# Reading a nanobody interface with thioredoxin

The starting design is a 124-residue nanobody that sits against thioredoxin from Bacilli, mainly through its CDR3 loop.

Target sequence: MVKEITDATFEQETSEGLVLTDFWATWCGPCRMVAPVLEEIQEERGEALKIVKMDVDENPETPGSFGVMSIPTLLIKKDGEVVETIIGYRPKEELDEVINKYV

Starting design: QVQLVESGGGLVQAGGSLRLSCAASGRTDSIEFMGWFRRAPGKEREFVATILWSVGVTFYTDSVKGRFTISRDHAKNTVSLQMNSLRPEDTAVYYCAALESPIGYRYVPFYNYWGQGTRVTVSA

Folding the sequences together gives this model.
């Protein structure tokens, strides 16, 4: 299950390993479309990929600091460094291709 | 590059109604949210209501739910706040504000443009 994180826990949760962060909001239709895809990927990848999500309505500081101007935005960090930013809905096949670059 | 002009404030007795209006002009095509904040005497600005401009979804602070209604006229770039069942604690300067980002619609520092404010006084 994709873990919900906050502005306070973002650095701790995303500083090590391969971590994908989903910036989302409840009012965002495409965000709701990508959520089940991310749950499927999390289950398939196990410990090779940690997927987390952050509600931008409750946690505006982190997405603001990365200059997020559209949601959903998927931020991939490897060992604390941003390696990919994916803007908008993408089907599972496209997300898998991007993730495979770093596993 | 966006200018916001409020109107409709005034003095009203508790239980009464007022309708605030805000017209946006300039480069308005990047606005994601447009809405209202208020500042009561001695307090900081607080979120009242906002509307997601493209689709019309509305958001309210809890203390005004059921009493205030935000609406938009997309063609005129105007947002309105119908305030019913007014209480003395609604007394404040009401500010129209516009946000160009999906991030932070409840938070003052994220809003890009602000009106000059219109005073609403609710007497007992």
């Amino acid at each position: 299950m994709v873990k919900e994180i906050t502005d306070a826990t973002f650095e701790q949760e995303t500083s090590e390993g391969l971590v994908l962060t989903d910036f989302w909001a409840t009012w965002c239709g495409p965000c709701r479309m990508v959520a089940p895809v991310l749950e499927e990927i999390q289950e398939e990848r196990g410990e090779a990929l940690k997927i987390v999500k952050m509600d931008v309505d409750e946690n505006p500081e982190t997405p603001g600091s990365f200059g997020v101007m559209s949601i959903p935005t998927l931020l991939i960090k490897k060992d604390g460094e941003v390696v990919e930013t994916i803007i908008g809905y993408r089907p599972k096949e496209e997300l898998d291709e991007v993730i495979n670059k770093y596993v | 590059q966006v200018q916001l002009v409020e109107s409709g404030g005034g003095l009203v007795q508790a239980g009464g109604s007022l309708r605030l209006s805000c017209a946006a002009s300039g480069r308005t095509d990047s606005i994601e949210f447009m809405g209202w904040f208020r500042r009561a005497p001695g307090k900081e600005r607080e979120f009242v209501a906002t509307i997601l401009w493209s689709v019309g979804v509305t958001f309210y602070t809890d203390s005004v739910k059921g009493r205030f209604t935000i609406s938009r006229d997309h063609a005129k770039n105007t947002v309105s706040l119908q305030m019913n069942s007014l209480r003395p604690e609604d007394t404040a300067v009401y500010y129209c504000a516009a946000l160009e980002s999906p991030i932070g619609y409840r938070y003052v520092p994220f809003y890009n443009y602000w009106g000059q404010g219109t005073r609403v006084t609710v007497s007992a």

Residues are numbered sequentially along each chain, with no antibody numbering scheme. The binder's F33 in CDR1 and L52 and F59 in CDR2 gather around target W27. In CDR3, S101 and P102 lie along the target loop containing M69, and I103 reaches between target loop residues V56 and V68 and helix residues P60 and P63. Binder Y105 and R106 meet the target's acidic D57 and E58, while Y107 and F110 rest on its P60.

All structures and outcomes here are computed predictions, untested by experiment. Each variant is made from the running best, initially the starting design, and its mutations carry forward only if it ranks higher.

## CDR3 around target P60 and E58

The first variant changes Y to K at position 107 and F to R at position 110, replacing the rings on target P60. Relative to the running best, it is predicted to be a far poorer binder, and no reliable bound structure emerges. Aromatic faces stack well on proline, and flexible, charged chains probably substitute badly, though neither mutation is isolated here.

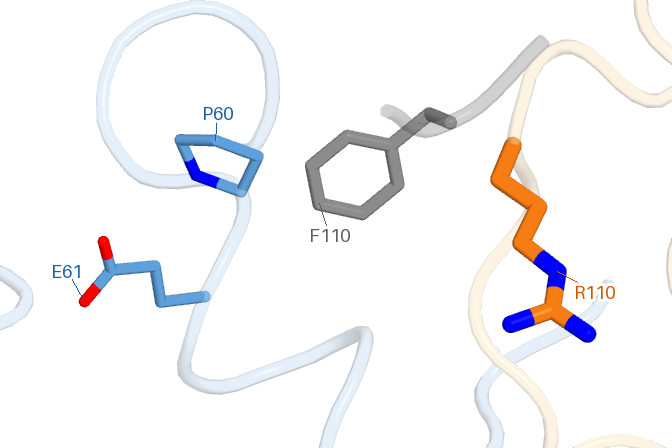
F to R at position 110, overlaid on the earlier pose near target P60 and E61, with the old side chain gray, the new one orange and target residues blue. Each close-up shows one of several predicted models, with close polar atoms joined by dashes; only those that persist from model to model count as bonds in the text.

Next comes Y to G at position 107 alone, again replacing a ring on target P60. Predicted affinity goes down sharply, and the binder cannot be placed with confidence. Losing the ring probably matters, although glycine may also make the loop too flexible.

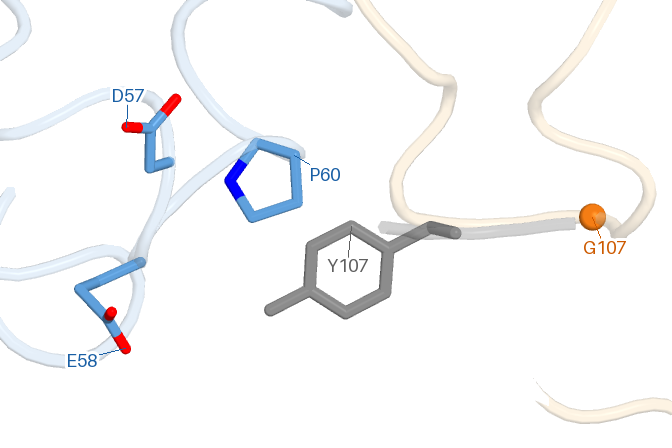
Y to G at position 107, overlaid on the earlier pose near target D57, E58 and P60.

Another variant pairs I to Y at position 103 with G to W at position 104. The isoleucine nestles among target V56, P60, P63 and V68, while the glycine grazes P60. For the modeled complex, this is a strongly affinity-reducing change. The new contacts are uncertain, but such large rings may overcrowd the site.

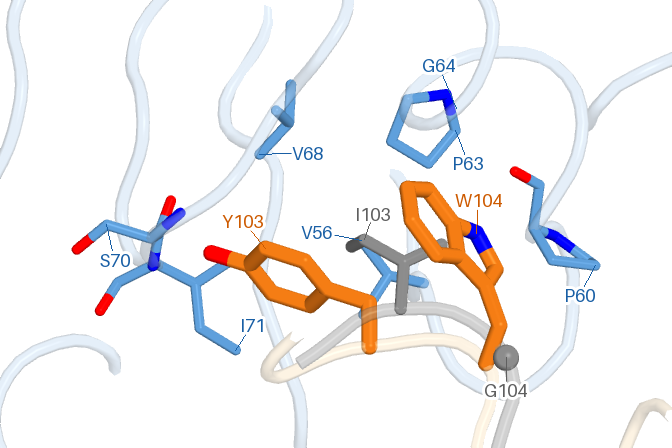
I to Y at position 103 and G to W at position 104, overlaid on the earlier pose near target V56, P60, P63 and V68.

R to N at position 106 replaces a residue that forms a salt bridge with target E58 and a hydrogen bond to the backbone of target D57. Modeling suggests that this greatly loosens binding, leaving no dependable pose. Asparagine is short and neutral, so it probably complements this acidic patch poorly.

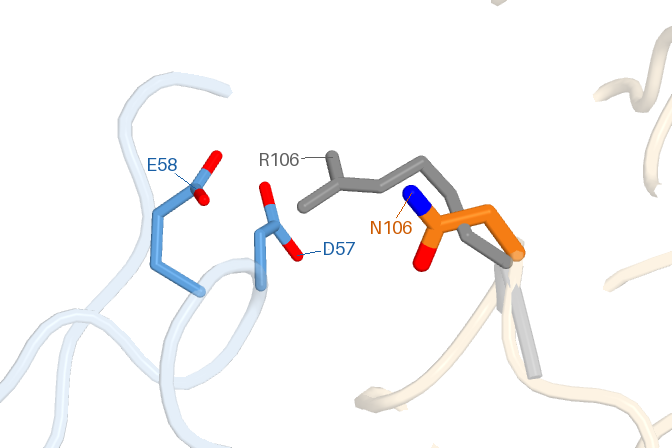
R to N at position 106, overlaid on the earlier pose near target D57 and E58.

## Target W27 and the neighboring loop

Now consider V to I at position 57, in CDR2, with P to E at position 102. The valine has no stable target contact, while the proline lies against target W27, M69, S70 and I71. Given these mutations, the binder is expected to bind far better, and this becomes the running best.

Binder E102 still meets W27, S70 and I71, and adds a backbone-to-backbone hydrogen bond with M69 and a hydrogen bond to the backbone of I71. Binder I103 gains contact with M69, although R106 loses its salt bridge. Proline lacks a backbone NH, so replacing it plausibly lets CDR3 pair with the target loop. Binder I57 only brushes W27, but its contribution cannot be separated.

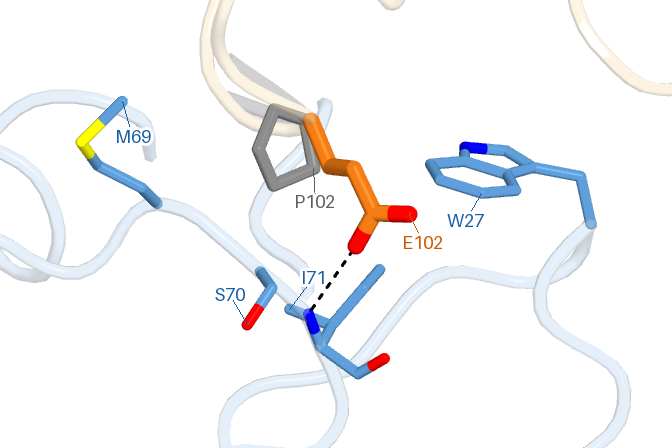
P to E at position 102, with target W27, M69, S70 and I71.

L to V at position 52 and Y to V at position 107 alter residues touching target W27 and P60, respectively. According to the prediction, the binder becomes worse at holding the target. Both valines keep those partners, and binder I57 settles against W27. The smaller side chains probably cover the target's rings less fully.

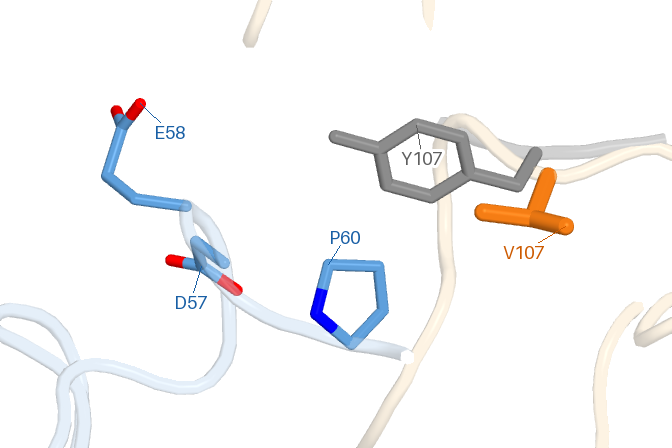
Y to V at position 107, with target D57, E58 and P60.

## The hydrophobic patch and its acidic border

I to L at position 103 comes with F to D at position 110. The isoleucine now contacts target V56, P63, V68 and M69, and the phenylalanine covers P60. Relative to the running best, this makes a much poorer predicted binder, with no trustworthy pose. Aspartate is an unlikely partner for proline's nonpolar ring, and leucine's different branching may also count.

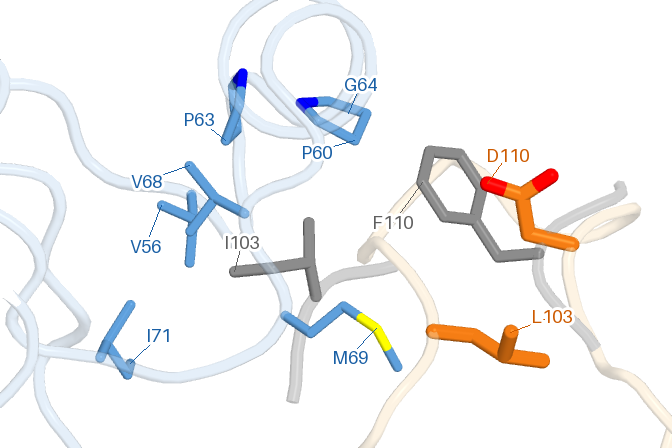
I to L at position 103 and F to D at position 110, overlaid on the earlier pose near target V56, P60, P63, V68 and M69.

The next variant combines R to K at position 106 with N to D at position 112, both in CDR3. Here the arginine only skims target D57, and the asparagine has no lasting contact. Predicted affinity drops steeply, and the binding geometry is unresolved. The old contacts do not explain this, though added negative charge might disturb CDR3 or repel the acidic target surface.

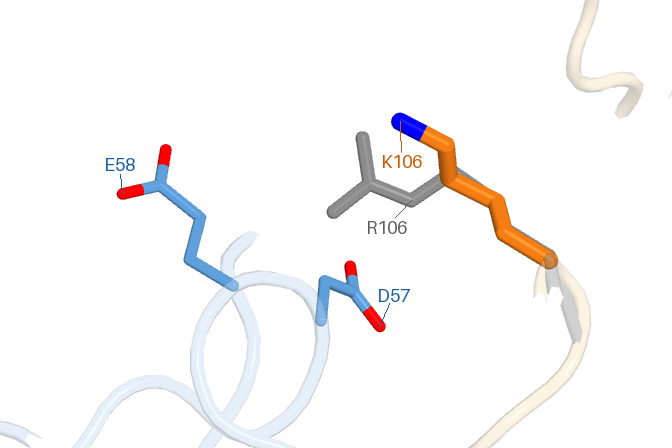
R to K at position 106, overlaid on the earlier pose near target D57 and E58.

I to S at position 103 changes only the residue lying against target V56, P63, V68 and M69. The change is computed to be strongly affinity-reducing, and no convincing complex results. Small, polar serine probably leaves this hydrophobic patch unfilled.

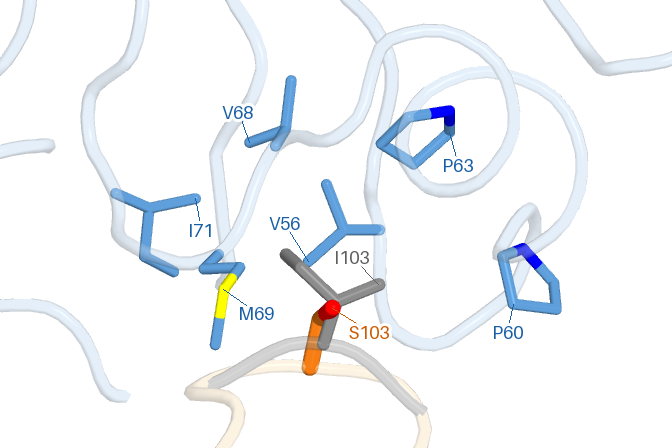
I to S at position 103, overlaid on the earlier pose near target V56, P63, V68 and M69.

P to K at position 109 replaces a CDR3 residue with no consistent target contact. The modeled complex suggests that this tightens binding, and it becomes the running best. Binder K109 forms a salt bridge with E61 on the target helix, while R106 leans on D57 and regains its bridge to E58. Charge complementarity is the likely reason, perhaps helped by removing proline's backbone constraint.

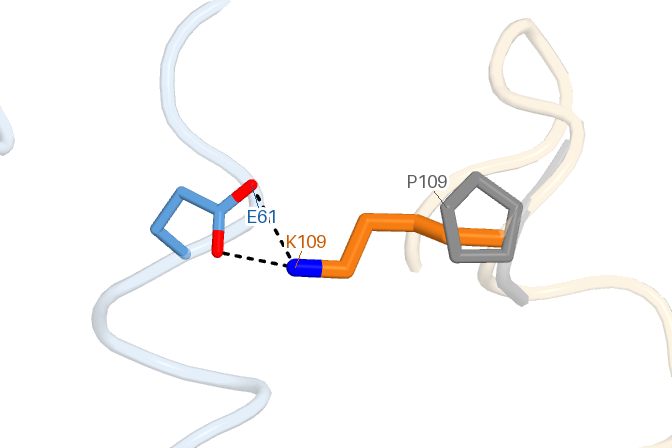
P to K at position 109, with target E61.

## Contacts with target W27 and M69

F to L at position 33 is paired with S to D at position 101. The phenylalanine touches target W27, while the serine lies against target M69 and now hydrogen-bonds to its backbone. With these mutations, the binder is expected to bind far worse, and its placement is uncertain. Either losing an aromatic partner for W27 or putting a charge beside M69 could be responsible.

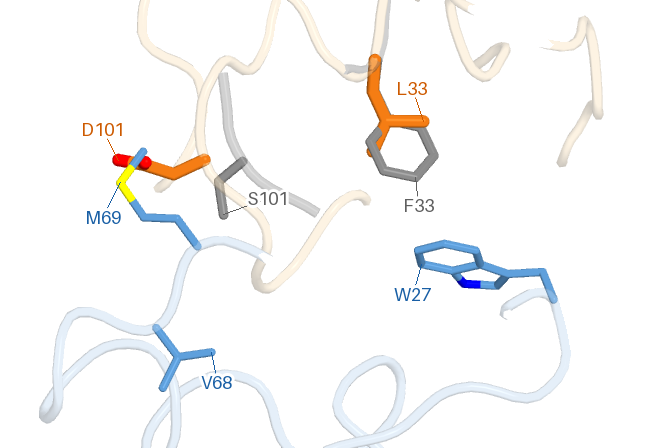
S to D at position 101 and F to L at position 33, overlaid on the earlier pose near target W27, V68 and M69.

L to M at position 52 changes another neighbor of target W27. According to the prediction, the binder holds the target less well. Methionine still touches W27, and binder Y107 gains a hydrogen bond to the target's D57 backbone, but binder F33 loses W27 and E102 loses its packing against I71. The longer chain may unsettle its neighbors.

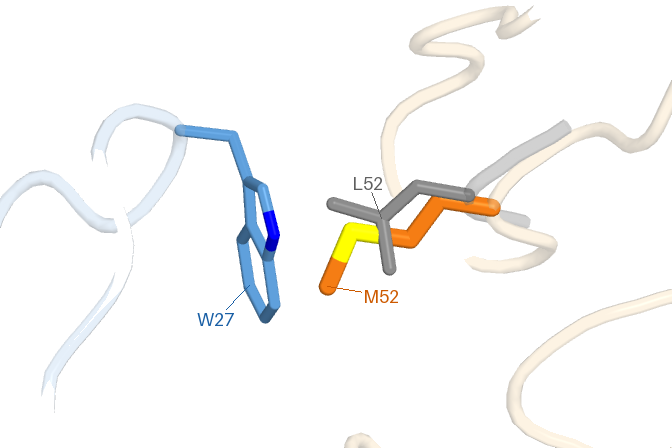
L to M at position 52, with target W27.

Next are E to H at position 102 and I to M at position 103. The glutamate touches target W27, S70 and I71 and bonds to the M69 and I71 backbone, while the isoleucine contacts V56, P60, P63, V68 and M69. Relative to the running best, the result is a far poorer binder in the prediction.

Histidine keeps the glutamate's contacts. Methionine trades P60 and M69 for S70, and binder S101 loses its hydrogen bond to M69. This suggests a poorer fit at position 103, without clearing the histidine.

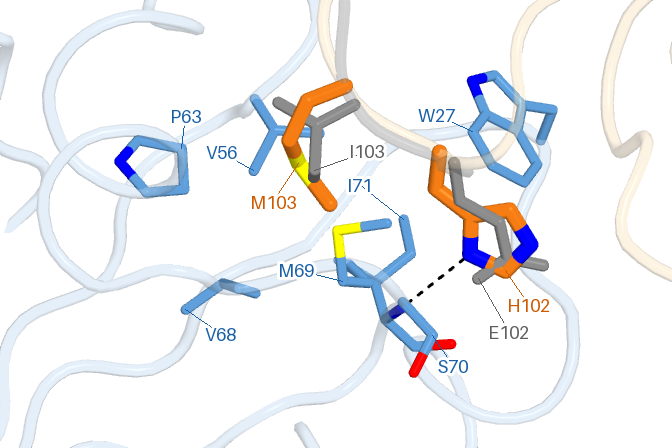
I to M at position 103 and E to H at position 102, with target W27, V56, P63 and V68 through I71.

## Across the CDRs, from target E58 to W27

V to E at position 55, in CDR2, accompanies R to K at position 106. The valine has no persistent contact, while the arginine touches target D57, bonds to its backbone and pairs with E58. Predicted affinity goes up, making this the running best.

Binder K106 keeps only the salt bridge, Y107 now bonds to the D57 backbone, and E55 has no regular partner. These contacts do not clearly explain the gain or say which mutation supplies it. The same lysine fared badly alongside D112 in an earlier background, so context appears to matter.

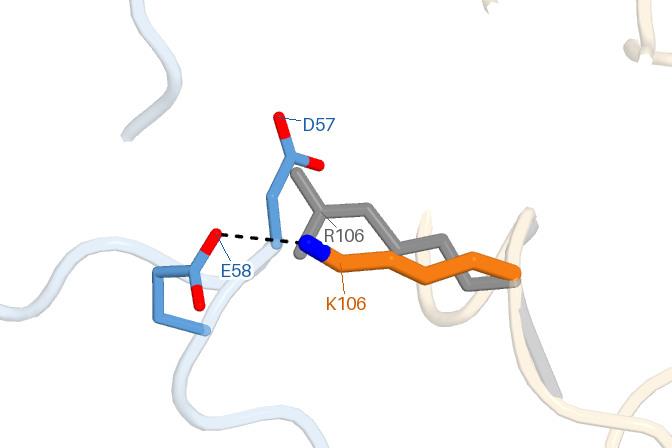
R to K at position 106, with target D57 and E58.

E to F at position 102 and I to L at position 103 replace the residues that bond to the target's M69 and I71 backbone and fill its hydrophobic patch. In the modeled complex, this is a strongly affinity-reducing change. Phenylalanine touches only target W27 and S70, without the hydrogen bonds, and leucine keeps only V56 and P63. Binder S101 loses its packing with M69 and Y107 its bond to D57, suggesting that CDR3 sits less closely.

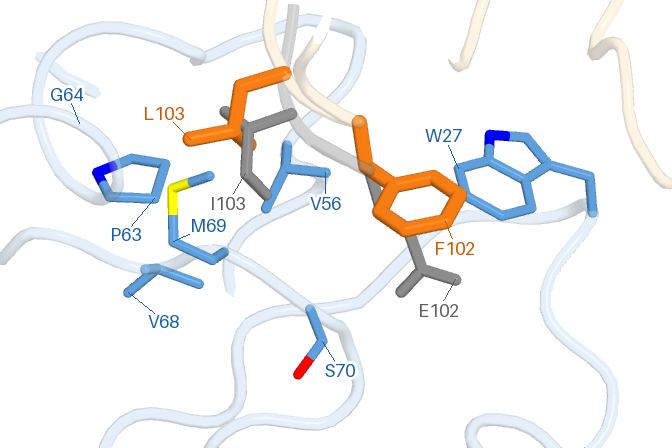
I to L at position 103 and E to F at position 102, with target W27, V56, P63, V68, M69 and S70.

E to D at position 102 shortens the side chain beside target W27, S70 and I71, and Y to D at position 105 replaces the ring on target D57. Modeling suggests much looser binding than the running best, with no well-defined pose. Binder D102 may fall short of I71, and D105 may repel target D57.

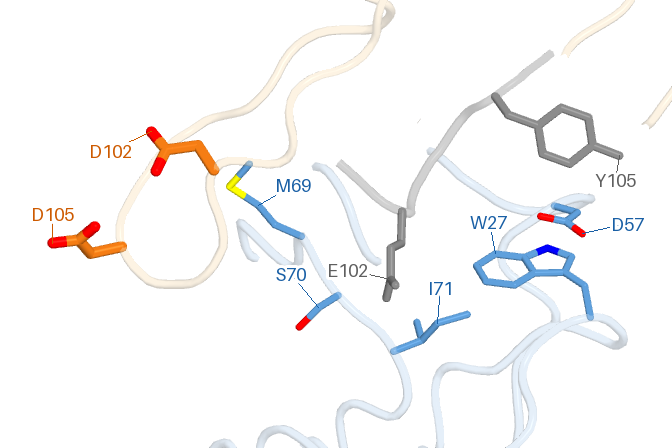
E to D at position 102 and Y to D at position 105, overlaid on the earlier pose near target W27, D57 and M69 through I71.

F to V at position 33 and Y to F at position 105 alter residues touching target W27 and D57, respectively. Given this pair, the binder is expected to bind far worse. Valine makes no sustained contact, and F105 meets W27 instead of D57. Binder E102 also loses its packing against I71, and K106 its salt bridge. A gap beside W27 may draw CDR3 out of position.

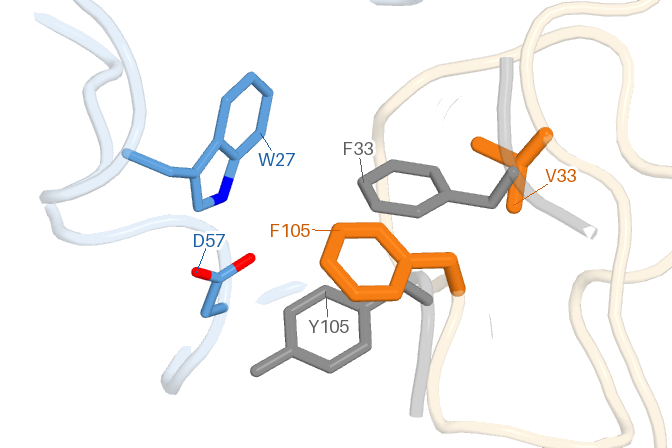
Y to F at position 105 and F to V at position 33, with target W27 and D57.

## The interface as a whole

The overall best carries V to E at position 55, V to I at position 57, P to E at position 102, R to K at position 106 and P to K at position 109. It is predicted to bind far better than the starting design, with a confidently modeled interface.

Final design: QVQLVESGGGLVQAGGSLRLSCAASGRTDSIEFMGWFRRAPGKEREFVATILWSEGITFYTDSVKGRFTISRDHAKNTVSLQMNSLRPEDTAVYYCAALESEIGYKYVKFYNYWGQGTRVTVSA

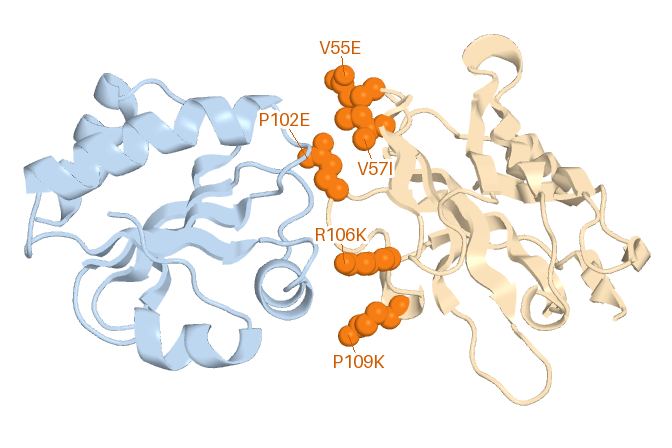
The final complex, with the target pale blue, the binder pale orange and side chains that differ from the start as orange spheres.

Against this target, the predictions favor a CDR3 that hydrogen-bonds to the backbone of target M69 and I71, here through S101 and E102, and fills the adjacent hydrophobic patch with I103. They favor aromatic rings at binder positions 107 and 110 over target P60, Y105 against target D57, and F33, L52 and F59 around target W27. Long, positive side chains at positions 106 and 109 suit target E58 and E61.

The predictions disfavor serine at 103, glycine at 107, asparagine at 106 and methionine at 52. With less certainty, because the mutations come in pairs, they also argue against proline at 102, reshaping I103, shrinking the residues around target W27, and placing aspartate along CDR3.